# Mutating a minibinder against a UBC core domain-containing protein

The target is a UBC core domain-containing protein from Planctomycetota.

Target sequence: MPDVILESFLRETFEQTIPLVEDSELVDLVPVGPPSRYMALFHCRGLVRDDGGEVREADEFAVHIWFTEDHLRFVDPVKLLCWGGPRNPWHPNISDRVPYVCIGHVGPAITLTSILYQLFEIITWQKYSPHDPLNAAAAQWARNQPRDRFPIDPRPLRWRA

Starting binder: MISKEKEDKALKVIVKLIKDPDFPEYLEFAIDVLERIEKRHGLSSEFKETLKSLKKKKERRAK

Co-folded model of the target and the binder:
């Protein structure tokens, strides 16, 4: 059956997100398969781990977002969100082995706007969970850091200079 | 709406971020995304060569 409900949802969530993207200097949203596929580019401070094992800041992060044709019936989190780069992210909830990123529970009502906020909060270390991590080494590293090391970037997503 | 100029700048950064995957799962993902970007937005000749190189790398790994 054609899914006019899905098409309406996809149009509405994109339209809801336009003011955020227009008002923010910290995120760009690029359609790569509208209305269901986007690349989000975050211009914010987050962490990477270089080849020598040093944890350092990076300032550009990409995530692929895909609302599949089954989205309103079943959300597959590893298709919905796919890490695009850099290849060496350092965060408990971003895998260092596969392109998986966890923002918590994702149900069919999740909006594109909410996805962008939650990704930003993860990338900037405003949000992290060391329990049941996608990157156990980063989770252990985070437990050993001073509390005031986080967030790496304290700005709200709707930041403008 | 976002200007074409701003969108093109973001695309250049995105392509650079995904162009050199270290793991097989990233390689297949990178190829898929670059093909979709090419279809919708086009790619510069530099980035087309990157896509060609990634496809060759995938073929070698299949052996």
């Amino acid at each position: 059956m054609p899914d006019v409900i899905l098409e309406s949802f996809l149009r509405e969530t994109f339209e809801q997100t336009i003011p955020l993207v227009e008002d923010s200097e910290l995120v760009d949203l690029v359609p790569v398969g509208p209305p269901s596929r986007y690349m989000a580019l975050f211009h914010c401070r987050g962490l990477v781990r270089d080849d020598g094992g040093e944890v350092r800041e990076a300032d550009e992060f990409a995530v692929h977002i895909w609302f599949t044709e089954d989205h309103l019936r079943f959300v597959d989190p590893v298709k919905l969100l796919c890490w695009g780069g850099p290849r060496n992210p350092w965060h408990p909830n971003i895998s260092d082995r596969v392109p998986y990123v966890c923002i918590g529970h994702v149900g069919p009502a999740i909006t594109l706007t909410s996805i962008l906020y939650q990704l930003f909060e993860i990338i900037t270390w405003q949000k992290y969970s060391p329990h049941d991590p996608l990157n156990a080494a980063a989770a252990q590293w985070a437990r050993n850091q001073p509390r005031d090391r986080f967030p790496i970037d304290p700005r709200p997503l709707r930041w403008r200079a | 709406m976002i200007s074409k100029e701003k969108e093109d700048k973001a695309l250049k950064v995105i392509v650079k971020l995904i162009k050199d995957p270290d793991f097989p799962e990233y390689l297949e993902f990178a190829i898929d995304v670059l093909e979709r970007i090419e279809k919708r937005h086009g790619l510069s000749s530099e980035f087309k060569e990157t896509l060609k190189s990634l496809k060759k790398k995938k073929e070698r790994r299949a052996k």

Every structure and effect described here is a computer prediction, with nothing measured in the lab.

## Design 1

Changing the binder from I to W at position 14 and P to Q at position 21 is predicted to weaken binding greatly. I14, in helix 1, rests on target strand residues M39 and L41. Tryptophan keeps only M39, suggesting it is too bulky to settle there. The loop's Q21 reaches target R87, but binder Y26 loses its hydrogen bond to the target V98 backbone.

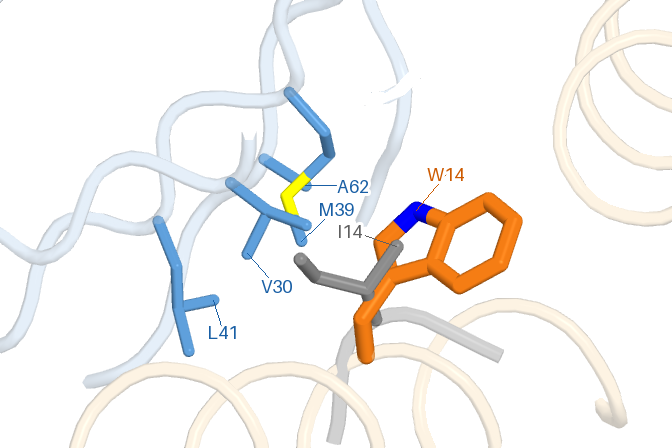
I to W at position 14, with the old side chain gray, the new one orange, and target V30, M39, L41 and A62 blue. Throughout, dashed lines are the polar contacts of just the one model drawn; some don't hold up in repeat predictions, and the text doesn't count them.

## Design 2

With I to L at position 2 and D to N at position 22, predicted binding is essentially unchanged. Both loop residues make firmer contact, L2 with target D28 and N22 with target R87. Binder D20 gains a salt bridge to that arginine while binder K6 loses its bridge to the aspartate, so the effects may cancel.

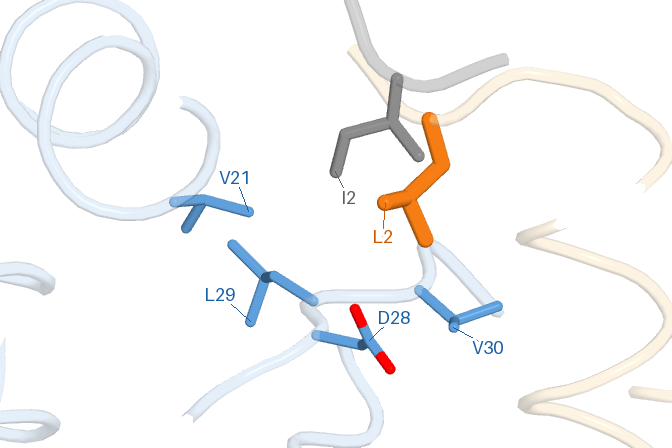
I to L at position 2, beside target V21, D28, L29 and V30.

## Design 3

A to V at position 10 with F to Y at position 29 ranks lower than the parent sequence. In helix 1, V10 adds target V30 and L41 to alanine's contact with D28. In helix 2, Y29 hydrogen-bonds to the target C82 backbone, while binder Y26 loses its bond to target V98. The added contacts may reflect crowding more than a better fit.

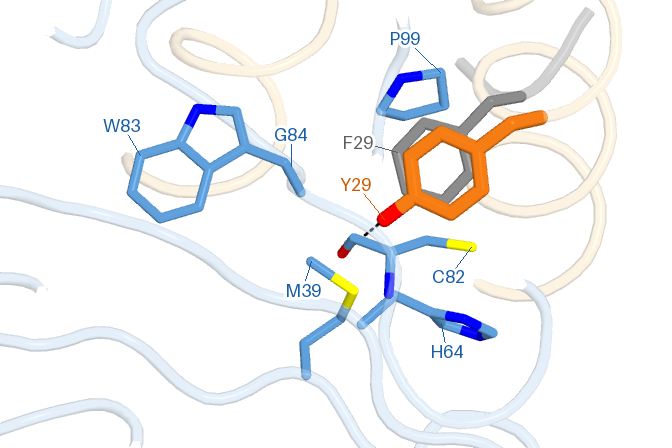
F to Y at position 29, among target H64, C82, W83, G84 and P99.

## Design 4

The modelled interaction gets much weaker with E to D at position 7 and L to V at position 17, and the binder cannot be placed reliably. In the parent's helix 1, E7 lies against target V30, and L17 against target E60, F61, G85 and P86. Both replacements are shorter and may fail to reach these partners.

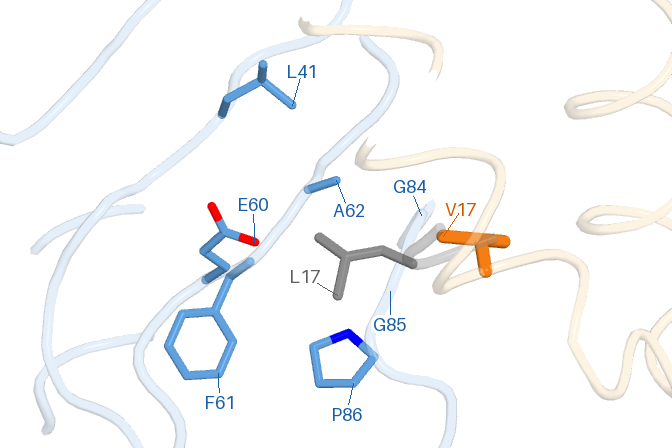
L to V at position 17, near target E60, F61, G85 and P86.

## Design 5

M to I at position 1 and D to Y at position 32 sharply reduce predicted binding. The binder's first residue hardly engages the target either way. The likelier cause is in helix 2, where D32 forms a salt bridge with target R37. Tyrosine contacts target V32 and hydrogen-bonds to its backbone, but cannot supply the negative charge.

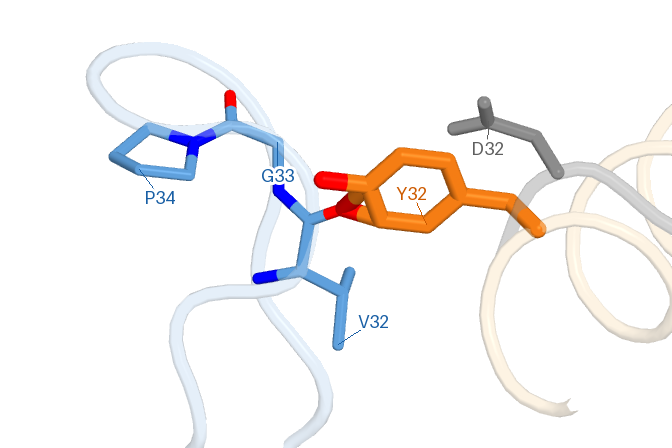
D to Y at position 32 near target V32, G33 and P34, with the old binder laid onto the new pose.

## Design 6

Combining D to V at position 22 with E to H at position 25 leaves the ranking about level. V22 leans on target R87, and H25, in helix 2, adds target P99 to the existing V98 contact. Binder D20 gains a salt bridge to target R87, perhaps offset by binder Y26 letting go of target V98.

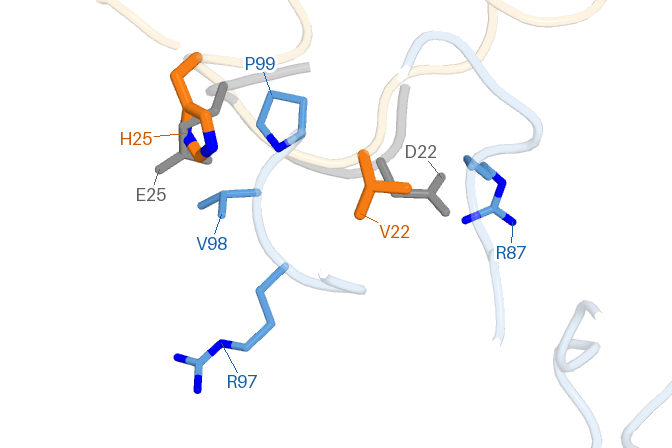
E to H at position 25 and D to V at position 22, with target R87, R97, V98 and P99.

## Design 7

K to R at position 6 plus I to A at position 18 ranks far lower, with no dependable binding geometry. Arginine could in principle preserve the salt bridge from K6, in helix 1, to target D28. That casts suspicion on the alanine, which removes most of the loop side chain that covers target G84.

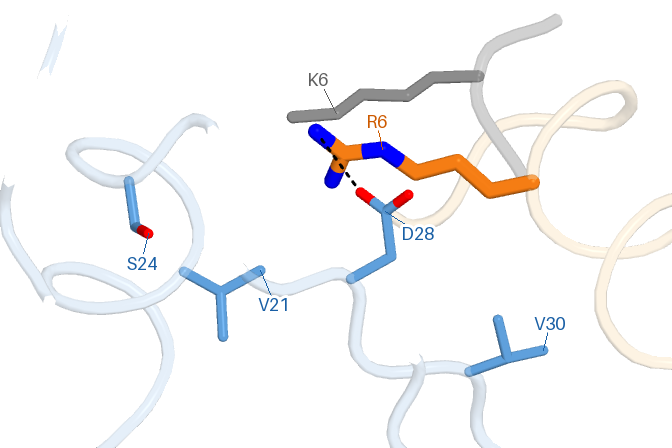
K to R at position 6, beside target V21, S24, D28 and V30.

## Design 8

Here the mutations are I to K at position 14, D to E at position 20 and R to E at position 36, and predicted binding falls steeply. No reliable complex emerges. Glutamate should relieve the repulsion between binder R36 and target R37, but lysine brings a charge to the hydrophobic target pair M39 and L41, plausibly a much greater cost.

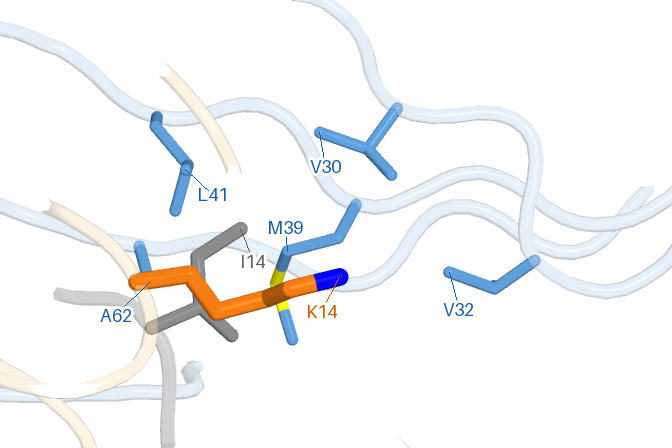
I to K at position 14, facing target V30, M39, L41 and A62.

## Design 9

I to Q at position 18, F to Y at position 23 and R to Y at position 36 are together predicted to weaken binding severely. The original residues contact target G84, R97 and R37, respectively, but the new arrangement is too uncertain to interpret. As in design 7, losing the binder's hydrophobic I18 may contribute.

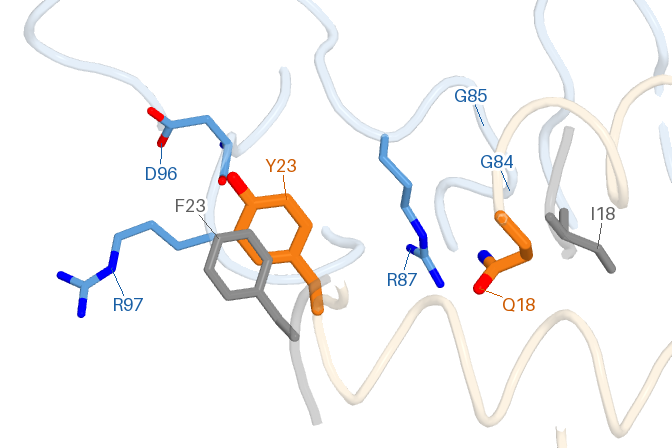
F to Y at position 23 and I to Q at position 18, laid onto the earlier design's pose near target G84, R87 and R97.

## Design 10

With I to A at position 18, P to Q at position 21 and V to T at position 33, the modelled interaction is much weaker. A18 loses hold of target G84, although Q21 hydrogen-bonds to that backbone. In helix 2, the more polar T33 trades target M39 and H64 for V32. Every replacement of binder I18 accompanies a large loss, though none is tested alone.

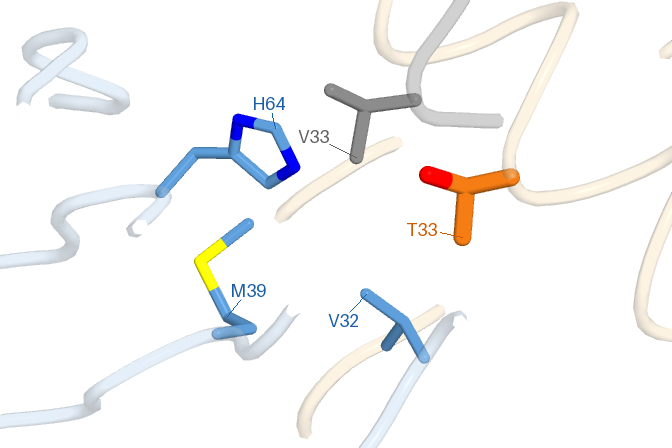
V to T at position 33, with target V32, M39 and H64.

## Design 11

K to R at position 6 and L to F at position 17 improve predicted binding, and this design replaces the starting binder as the parent sequence. R6 keeps the salt bridge to target D28 and adds hydrogen bonds to the backbone of target V21, S24 and V27, a job suited to its broad guanidinium group. F17 retains leucine's partners and also reaches target A62, so the ring seems to fill this site more fully. Either mutation, or both, could supply the gain.

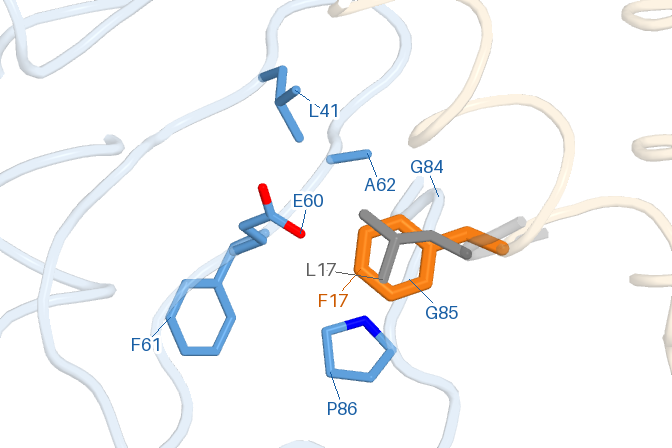
L to F at position 17, against target E60, F61, A62, G85 and P86.

## Design 12

D to G at position 20 with V to T at position 33 ranks below the new parent. Glycine gives up the loop's salt bridge and backbone hydrogen bond to target R87, and may loosen the loop itself. T33 keeps target M39 but loses H64. Both losses are plausible contributors.

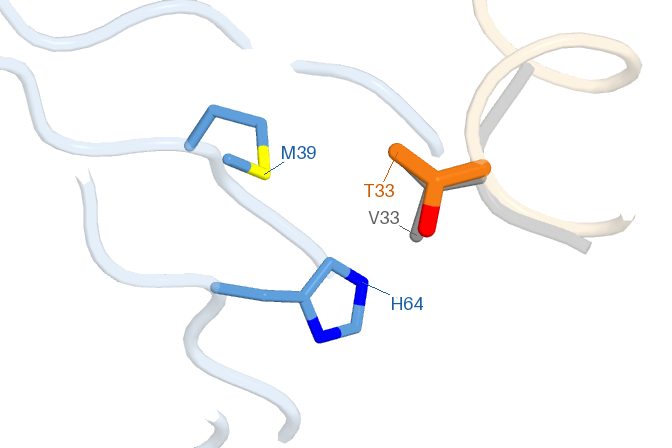
V to T at position 33, beside target M39 and H64.

## Design 13

I to V at position 14, P to D at position 21 and R to L at position 36 are predicted to strengthen binding greatly, and all three pass into the parent sequence. The smaller V14 keeps target M39 and L41 and adds A62, perhaps letting helix 1 sit closer. D21 forms a salt bridge with target R87, taking over from binder D20 and D22. L36 rests on target V32 and removes a positive charge from beside target R37. Each change makes chemical sense, but their contributions cannot be separated.

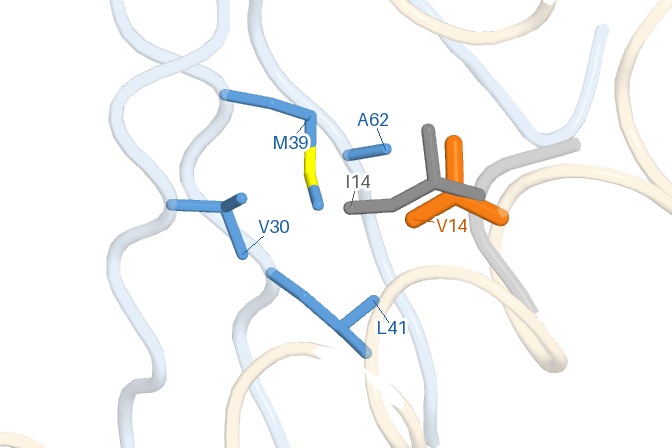
I to V at position 14, with target V30, M39, L41 and A62.

## Design 14

Predicted binding drops sharply with M to F at position 1 and F to Y at position 29. F1 contacts target F14, replacing M1's backbone hydrogen bond to target E22. Y29 keeps target H64 but exchanges G84 for M39 and C82. The binder shifts, and its A10 and V14 both leave target L41, which may account for the loss.

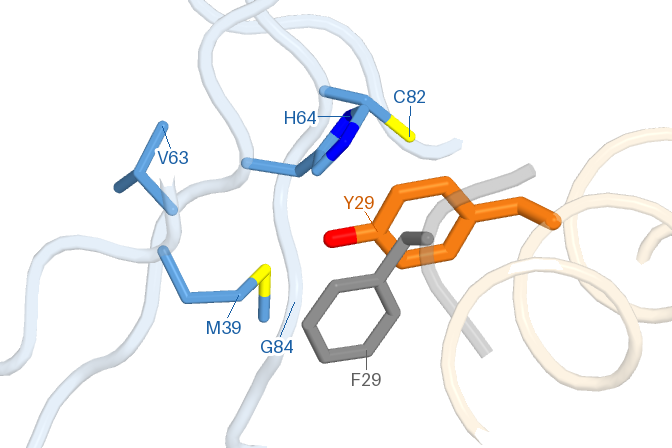
F to Y at position 29, near target M39, H64, C82 and G84.

## Design 15

A to V at position 10 and Y to F at position 26 make the modelled interaction far weaker. In helix 2, Y26 only grazes the target, whereas F26 meets target R87. V10 again adds target V30, while binder I2 loses target I18 and V21, and binder R6 loses its hydrogen bond to that valine. The extra bulk may lever the binder's N-terminal end away.

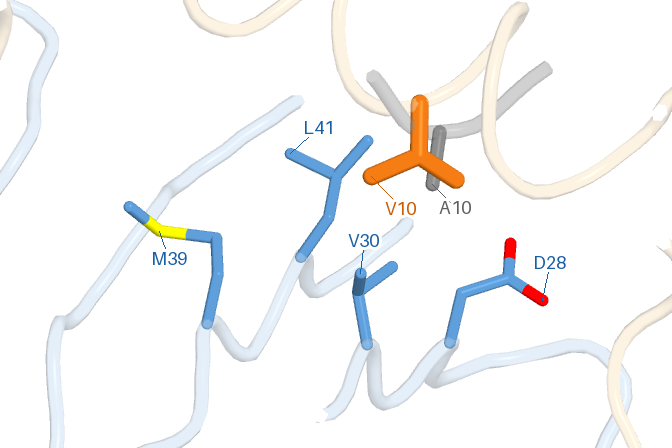
A to V at position 10, facing target D28, V30, M39 and L41.

## Design 16

K to R at position 16 with F to Y at position 29 leaves predicted binding about the same, and neither is kept. Position 16, in helix 1, has no lasting target contact with either side chain. Y29 preserves the packing on target H64 and G84 and hydrogen-bonds to the latter's backbone. Tyrosine appears tolerated here, without evident benefit.

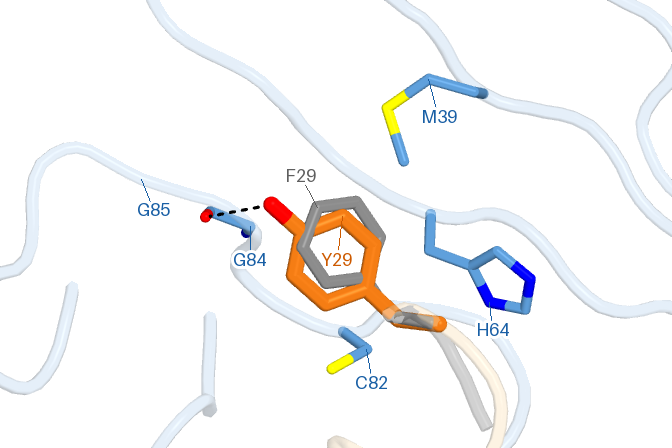
F to Y at position 29, alongside target H64, C82, G84 and G85.

## Design 17

Pairing A to V at position 10 with F to Y at position 29, now on the current parent, ranks far lower. Y29 adds target M39, and V10 adds target V30. As in design 15, binder I2 leaves target I18 and V21, and binder R6 loses a backbone hydrogen bond. Since design 16 tolerates the tyrosine, valine is the likelier cause.

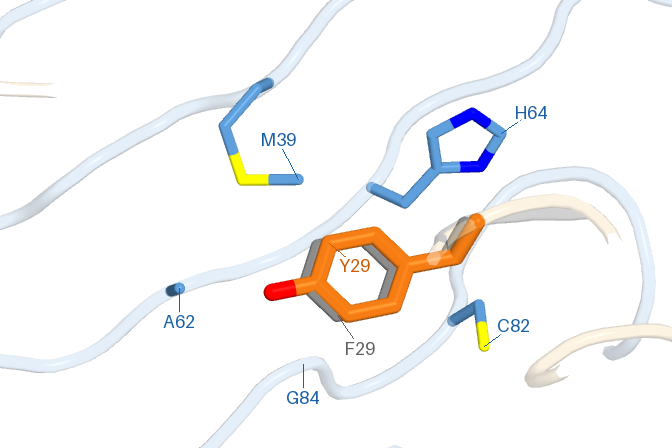
F to Y at position 29, among target M39, A62, H64 and G84.

## Design 18

K to L at position 19, E to L at position 25 and D to E at position 32 greatly reduce predicted binding. The loop's L19 loses target R87, and L25 moves from target V78, K79 and C82 to V98. E32 keeps the salt bridge to target R37 but lacks aspartate's hydrogen bond to target H64, hinting that length matters as well as charge. The binder also shifts, losing helix 1 contacts with target V30 and L41.

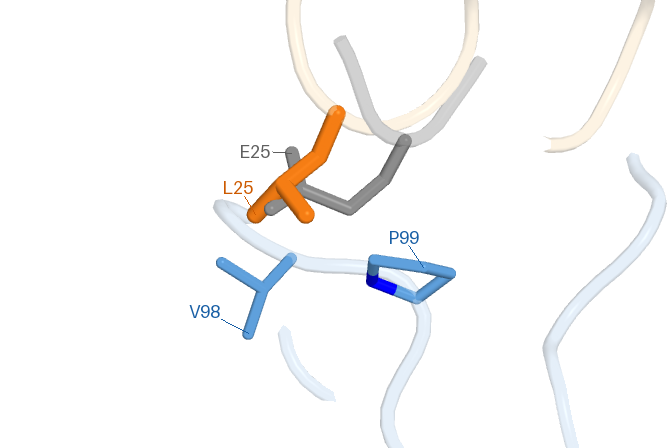
E to L at position 25 near target V98 and P99, with the old binder laid onto the new pose.

## What the target wants from a binder

Design 13 is the best overall and ranks far above the start. It carries K to R at position 6, I to V at position 14, L to F at position 17, P to D at position 21 and R to L at position 36.

Final binder: MISKEREDKALKVVVKFIKDDDFPEYLEFAIDVLELIEKRHGLSSEFKETLKSLKKKKERRAK

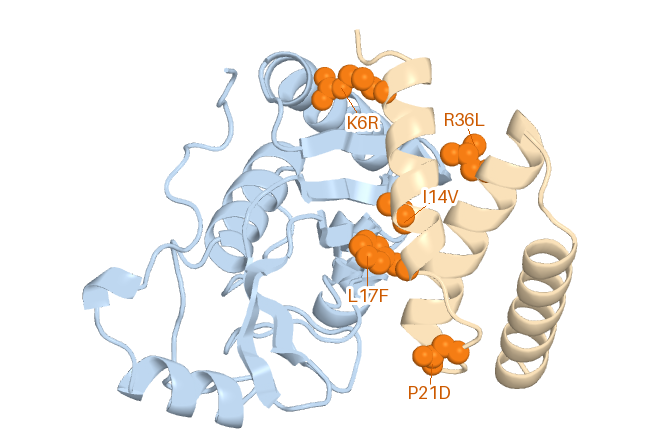
The final complex, with the target pale blue, the binder pale orange and side chains that differ from the start as orange spheres.

The predictions favor a helix 1 that lies snugly on the target's strands around V30, M39, L41 and A62. That means a small alanine at binder position 10, aliphatic residues at 11, 13 and 14, and phenylalanine at 17. Arginine at 6 ties this helix to target D28 and the nearby backbone.

Elsewhere they favor acidic partners for the target's arginines: a loop aspartate at 21 for R87, and an aspartate at 32 for R37. Helix 2 also offers an aromatic ring at 29 to target H64 and G84, and an uncharged leucine at 36 to target V32.

Because the mutations come in groups, the cautions are inferences. The predictions argue against added bulk at binder position 10, a large ring or a charge at 14, a shorter side chain at 17, and replacing the isoleucine at 18 or the aspartate at 32.